# Side-chain swaps in a minibinder against a DUF4238 domain-containing protein

The target was a DUF4238 domain-containing protein from Bacillales.

Target sequence: MEKKRGQHYVWRYYLTSWTDDSGNLFCLRNNKLFPVNPKNIAKARDFYRLRNISRHEISIIEQGFIMDYWTEEIQQINKNWINMFTSVFRQKELLEHAGKWDDEKELKLDLIMNNLVEDFHSEIEEATLPYLDSLKSGNIDFLKSENGKFDFMFFLCLQYFRTNMIKNNVLKSFASGSLPISPTLIQNIWSVLYFILATNLAIALSSSSTFRVLMLRNISPVPFITGDQPVINTFADYSVYEEAKELELYYPLSPSLALLITNSNNHNSDQSIFDVQENGVTMYNNLIFNASDEQIYANDVTVLQSFIK

Starting binder sequence: LKFIIMDLIEELEEIAEDDEEDKEEIMELVKEYIELEESGDDSEENQDMAIEIFVQMMWMLLRMLYRKYRKKKKK

Modelled complex:
Amino acid sequence: MEKKRGQHYVWRYYLTSWTDDSGNLFCLRNNKLFPVNPKNIAKARDFYRLRNISRHEISIIEQGFIMDYWTEEIQQINKNWINMFTSVFRQKELLEHAGKWDDEKELKLDLIMNNLVEDFHSEIEEATLPYLDSLKSGNIDFLKSENGKFDFMFFLCLQYFRTNMIKNNVLKSFASGSLPISPTLIQNIWSVLYFILATNLAIALSSSSTFRVLMLRNISPVPFITGDQPVINTFADYSVYEEAKELELYYPLSPSLALLITNSNNHNSDQSIFDVQENGVTMYNNLIFNASDEQIYANDVTVLQSFIK
Amino acid sequence: LKFIIMDLIEELEEIAEDDEEDKEEIMELVKEYIELEESGDDSEENQDMAIEIFVQMMWMLLRMLYRKYRKKKKK
């Protein structure tokens, strides 16, 4: 297998929930509506390709983002993200100093750089496939198990952070913030940093006693849409590049179902499934549109026409 | 990649300690890796397989450490 150059940042199988019998969904991009196959959208060339991260940059990741108020186990997980994505460059340095680096090893390194992160996302997606299918059938039982809950929460948080929208939002947050870390440095370390951020959030959600997973059932004629940022924080305003003060994750599963991960009292605490009428569906669709980087997707062209200017 | 995988196997074994289910999972991955190395094939297909095994080990590590964290939190 050669380099995996077309790399999806929205899980391709997830997008098939919006496809018709021909395998196509509708995309709105740059005020143009067109049918498209999921294999051709929400991807970019070499999107996850690793960069050489210097020893200085590693030190900054460890000191700035692996905080000692986390337990030893969580710090160990996050240090292993650093090791997984940077140690191949340290091995290259050792072999070069020993005079043992050659063109064959350079080709092997090039393959690892391009494929490693893509392959990790594929592994997580494969592990999540039965959980997504269960959710789409209305079944959340796997969330009762500790392993099932964590596996799904990690996938979800990774899907949140692996996109261009969140990357750019974080970069601009540092550009406008009081923290001493430059946006250029954040960009250079992002390939490791987003795994750390996703890990910390997934652990927090999985171990929380206050966050619940709710199913939203669409009883209206307007479908849920999705986009190139399919997991969103409903309290975030992505147009202003500031961190939201509250957390509630929304993830549409299909035109008829969505997930909400919330600690809000706005929903009846005794129920896990809530019907959503047209005004609620439209509100969530507006949130997806406002969080999108370039593209929104739907099974129906009419719902997307409302976003054309 | 070989030295990175060997370090990761050692870490997995340390974290597993006396858990027999974790030990069996680690042993299966180690067996797969050893079979791959014993083939002696330097093809791109075998490099992809080594990357997949490494990825599976990292996924296992993440899940094992999370379980250890959860056990401490329940105290």

All structures and binding effects described here were computed rather than measured.

## 1. Leu65Val + Tyr66Val

Relative to the starting design, Leu65Val + Tyr66Val lowered predicted affinity and was discarded. In the binder's third helix, Val65 kept target Ile77 but exchanged Gln76 for Glu73 and Ile74. Val66 retained target Phe150 and Ile203 but lost Ser206. Valine's short reach and modest helix propensity may both have contributed.

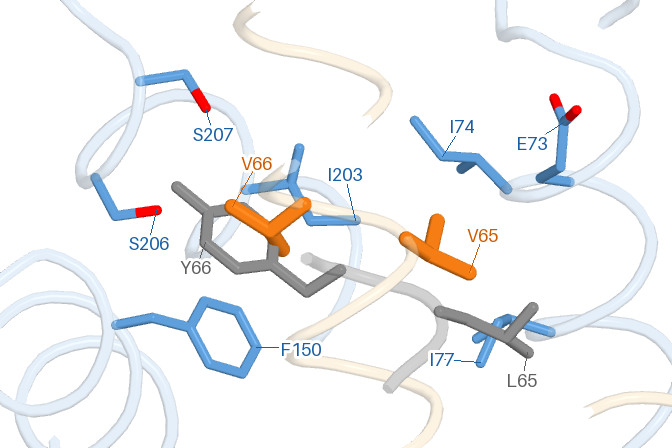
Leu65Val + Tyr66Val (old side chains gray, new orange) beside target Glu73, Ile74, Ile77, Phe150, Ile203 and Ser206 (blue). Each close-up shows one of several predicted models, with close polar atoms joined by dashes; the discussion ignores those that don't recur across predictions.

## 2. Gln47Arg + Leu62Met

Modelling indicated impaired binding for Gln47Arg + Leu62Met, which was set aside. Gln47, early in the third helix, had rested against target Lys108 and Leu111. Arginine found no stable partner, perhaps repelled by the lysine. Met62 kept leucine's hydrophobic neighbours, while binder Tyr66 lost target Ser206.

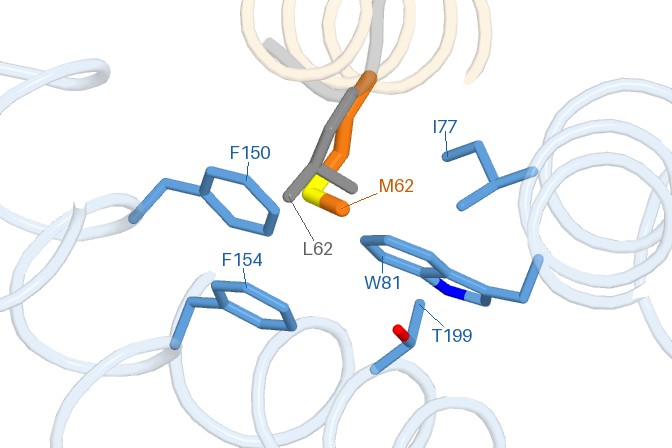
Leu62Met among target Ile77, Trp81, Phe150 and Phe154.

## 3. Leu1Tyr + Tyr66Phe

Leu1Tyr + Tyr66Phe made the binder less sticky in the prediction and was not kept. Tyr1, in the N-terminal loop, lay against target Ile112, which leucine had only grazed. Phe66, like Val66, lost target Ser206, suggesting that tyrosine's hydroxyl end suited this polar rim.

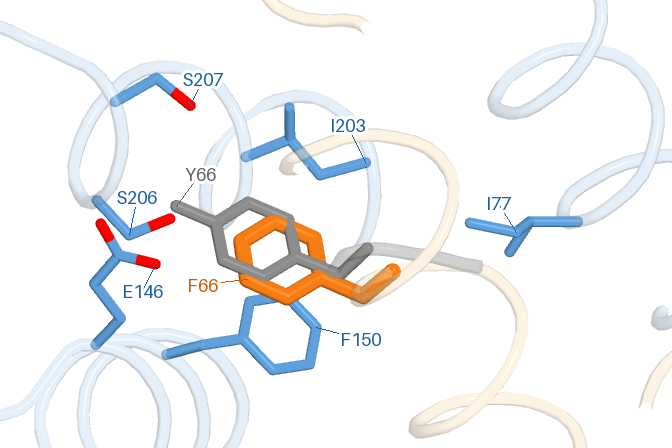
Tyr66Phe with target Phe150, Ile203 and Ser206.

## 4. Asp42Ser + Leu65Met

Asp42Ser + Leu65Met was predicted to roughly preserve affinity and was not adopted. Binder loop residue Asp42 had formed a salt bridge with target Lys108 while lying near the like-charged Glu104. Serine removed both attraction and repulsion, possibly an even trade. Met65 retained target Gln76 and Ile77.

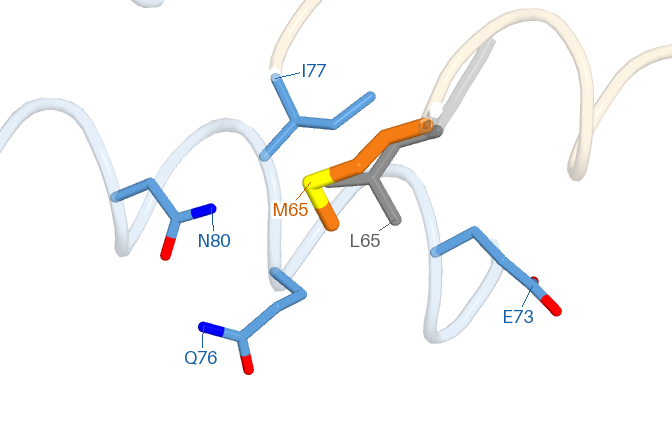
Leu65Met beside target Gln76 and Ile77.

## 5. Gln56Glu + Trp59Gln

Predicted binding by Gln56Glu + Trp59Gln fell far behind the starting design, which remained in place. The variant could not be positioned reliably. Midway along the third helix, Trp59 had covered target Ile124, Asp151 and Phe154, a largely hydrophobic patch probably ill suited to glutamine. Glu56 may also have repelled target Glu123.

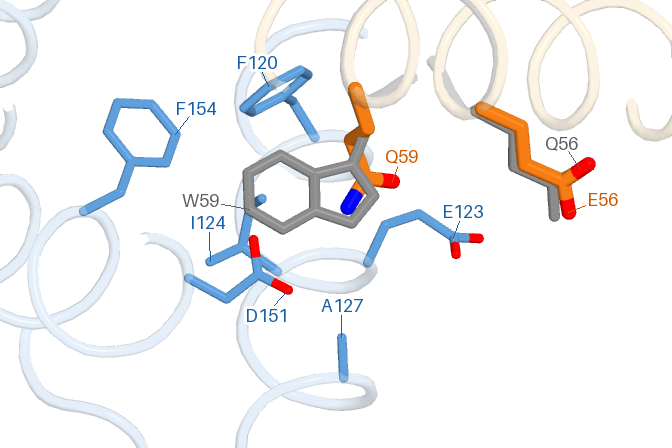
Gln56Glu + Trp59Gln with target Glu123, Ile124, Asp151 and Phe154.

## 6. Gln47Asn + Leu65Ile

Against the same baseline, Gln47Asn + Leu65Ile reduced computed affinity and was dropped. The shorter Asn47 lost target Leu111 and scarcely reached Lys108. Ile65 added target Glu73, but binder Tyr66 again lost Ser206. Like valine, β-branched isoleucine may have fitted this helical position poorly.

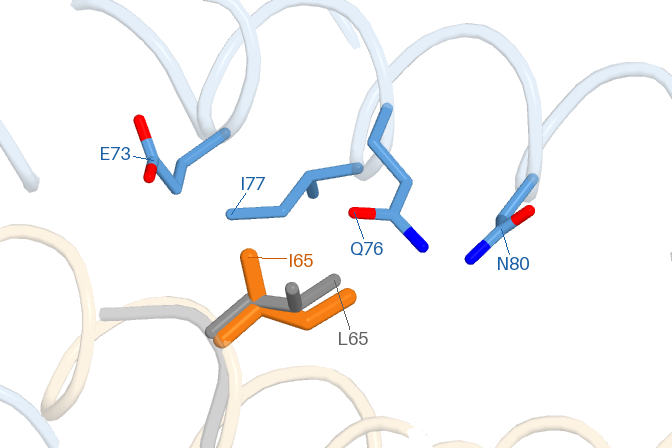
Leu65Ile beside target Glu73, Gln76 and Ile77.

## 7. Leu1Met + Leu65Met

Modelling indicated improved binding for Leu1Met + Leu65Met, which became the best design so far. Binder Met1 settled against target Ile112, and Met65 kept target Gln76 and Ile77. Nearby, binder Leu61 replaced Phe54 against target Met84. Flexible methionines may have eased packing, although neither swap was tested alone.

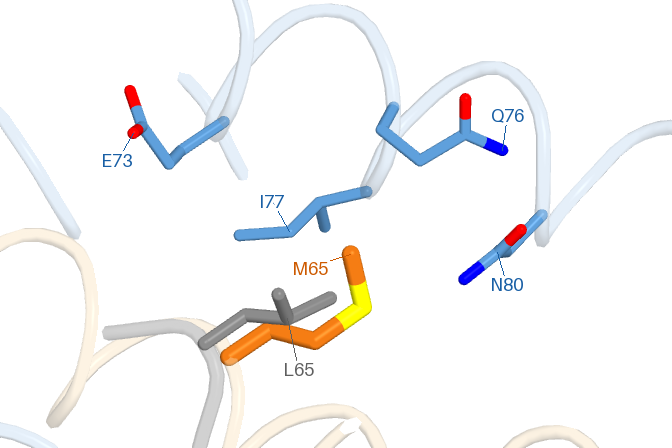
Leu65Met with target Glu73, Gln76, Ile77 and Asn80.

## 8. Gln56Phe + Tyr69Met

Gln56Phe + Tyr69Met left the modelled binder far less sticky and was rejected. Tyr69, late in the third helix, had contacted target Glu73, Ile74 and Ile203. The binder now adopted a different pose, with Met69 in the target pocket originally occupied by binder Leu62. Phe56 made no lasting contact.

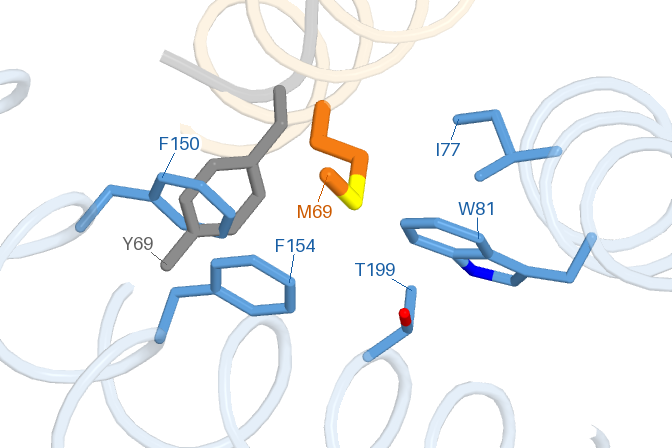
Tyr69Met, with the old binder laid onto the new pose, among target Ile77, Trp81, Phe150, Phe154 and Thr199.

## 9. Gln47Trp + Trp59Tyr

Gln47Trp + Trp59Tyr was predicted to be strongly affinity-lowering and was discarded. The pose shifted, bringing Trp47 onto target Leu95 and Lys100. Tyr59 left tryptophan's site around target Phe120, Ile124 and Phe154 for Leu116 and a hydrogen bond to Asp119, probably a poor exchange for broad hydrophobic burial.

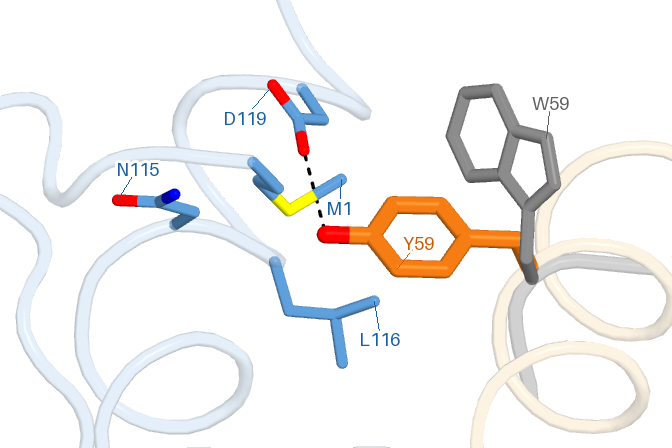
Trp59Tyr, with the old binder laid onto the new pose, near target Leu116 and Asp119.

## 10. Gln47Asp + Lys73Gln

Computed binding by Gln47Asp + Lys73Gln resembled that of the best design so far, which was retained. Asp47 added a salt bridge to target Lys108, while binder position 73 only brushed target Ser207 before and after. The cost of desolvating the new charge pair may have offset its attraction.

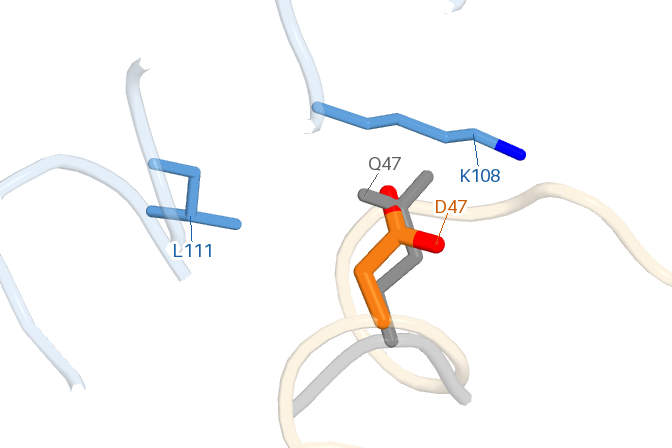
Gln47Asp beside target Lys108 and Leu111.

## 11. Ile51Lys + Arg70Lys

Compared with the best design so far, Ile51Lys + Arg70Lys sharply lowered predicted affinity and was dropped. Both sites lay in the third helix. Lys51 formed a salt bridge with target Asp119, but surrendered hydrophobic contact with Ile112 and Leu116 and approached the like-charged target Lys4. Lys70 still touched target Glu146 but lost arginine's salt bridge to it.

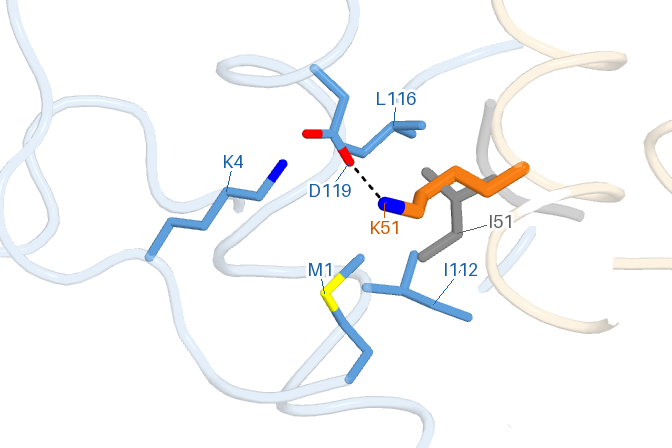
Ile51Lys with target Lys4, Ile112, Leu116 and Asp119.

## 12. Ile4Glu + Tyr69Phe

Modelling indicated severely impaired binding for Ile4Glu + Tyr69Phe, which was not kept. In the N-terminal loop, Glu4 traded packing against target Ser87 and Val88 for a hydrogen bond to Ser87. Phe69 kept target Ile74 and Ile203 but exchanged Glu73 for Thr71. Either the new charge or the missing hydroxyl could have been responsible.

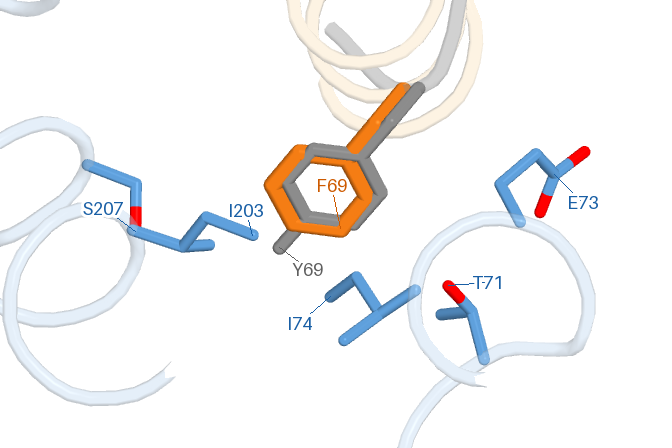
Tyr69Phe among target Thr71, Glu73, Ile74 and Ile203.

## 13. Glu44Phe + Tyr69Leu

Glu44Phe + Tyr69Leu was expected to make the binder far less sticky and was rejected. No dependable binding arrangement emerged. Glu44, near the start of the third helix, had hydrogen-bonded to the backbone of target Met1, which a phenyl ring cannot do. Leucine, meanwhile, lacked Tyr69's aromatic reach.

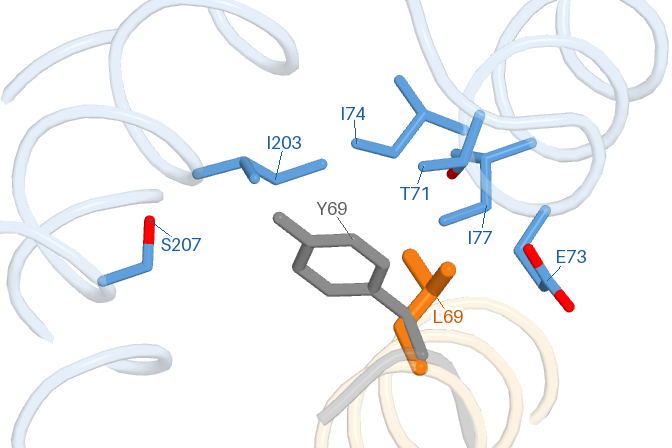
Tyr69Leu, laid onto the earlier design's pose, with target Glu73, Ile74 and Ile203.

## 14. Gln47Leu + Lys72Thr

Gln47Leu + Lys72Thr was computed to be strongly affinity-lowering and was set aside. Leu47 added target Leu111 and Ile112, but Thr72 lost lysine's salt bridge to target Glu73, and binder Trp59 lost target Phe120 and Glu123. These losses apparently outweighed the extra packing.

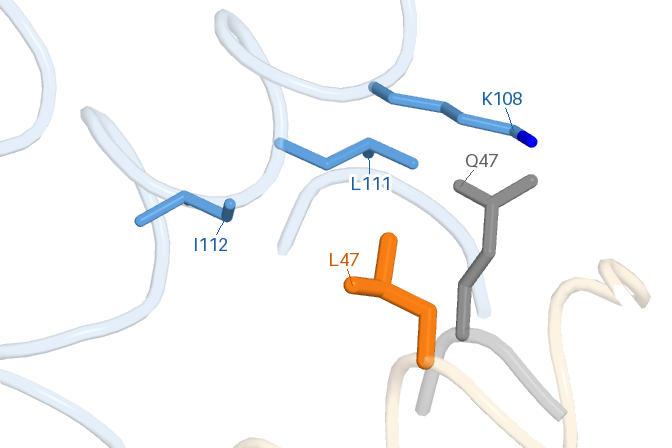
Gln47Leu beside target Lys108, Leu111 and Ile112.

## 15. Glu52Lys + Phe54Tyr

Predicted binding by Glu52Lys + Phe54Tyr surpassed that of the best design so far, and both third-helix swaps were carried forward. Tyr54 kept target Leu116 and added a hydrogen bond to the backbone of target Met84. Lys52 only grazed target Asp119, but may have suited this acidic surface better than the unpartnered glutamate.

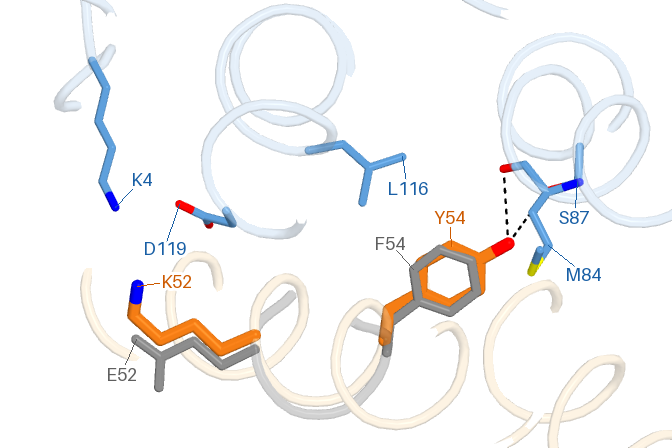
Glu52Lys + Phe54Tyr with target Met84, Leu116 and Asp119.

## 16. Phe3Asn + Leu61Gln

Phe3Asn + Leu61Gln kept predicted affinity near the new baseline and was not adopted. Loop residue Asn3 largely withdrew from target Gln91. Gln61 hydrogen-bonded to target Asn80 and reached Met84, while binder Tyr54 lost its hydrogen bond. Gains and losses may have cancelled.

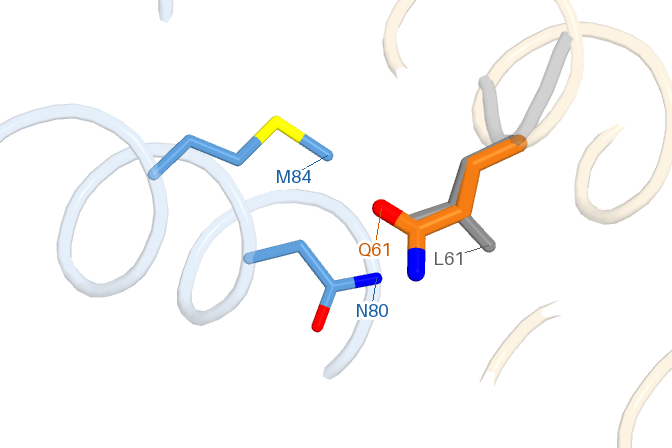
Leu61Gln beside target Asn80 and Met84.

## 17. Met1Glu + Asp48Leu

Modelling indicated improved binding for Met1Glu + Asp48Leu, and the pair was kept. In the third helix, Leu48 made hydrophobic contact with target Leu111, which aspartate had hardly reached. Glu1 left target Ile112, and the loop's contacts rearranged: binder Phe3 gained target Val88, Leu95 and Trp101, while Ile4 released target Ser87 and Val88. Tyr54 lost its hydrogen bond, suggesting that this bond was dispensable.

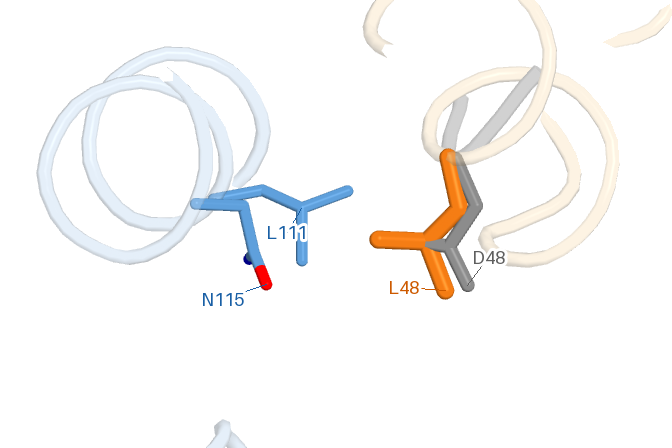
Asp48Leu beside target Leu111 and Asn115.

## The resulting design and the target's preferences

Variant 17 was the best overall, with a confidently modelled interface and far better predicted binding than the start. Its net changes were Leu1Glu + Asp48Leu + Glu52Lys + Phe54Tyr + Leu65Met.

Final binder sequence: EKFIIMDLIEELEEIAEDDEEDKEEIMELVKEYIELEESGDDSEENQLMAIKIYVQMMWMLLRMMYRKYRKKKKK

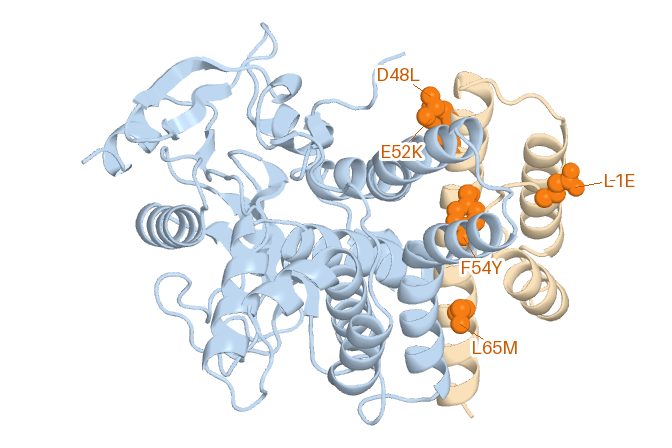
The final complex, with the target pale blue, the binder pale orange and side chains differing from the start as orange spheres.

Because swaps came in pairs, individual preferences remained inferences. The predictions favored a large hydrophobic face on the binder's third helix: Ile51 against target Ile112 and Leu116, Trp59 against Phe120, Ile124 and Phe154, and Leu62 against Trp81 and Phe150. Binder Tyr66 and Tyr69 extended this face around target Ile203, flanked by salt bridges from binder Arg70 and Lys72 to target Glu146 and Glu73.

At the margins, the predictions favored designs combining leucine at binder position 48, lysine at 52, tyrosine at 54 and methionine at 65, with Phe3 reaching the target's hydrophobic patch around Leu95. Polar replacements appeared tolerable at binder positions 42, 61 and 73, and no variant altering 47 brought a gain. The changes to avoid, on these predictions, were shrinking Trp59, replacing Tyr66 or Tyr69, introducing charge at 4 or 51, β-branching at 65, and breaking the flanking salt bridges.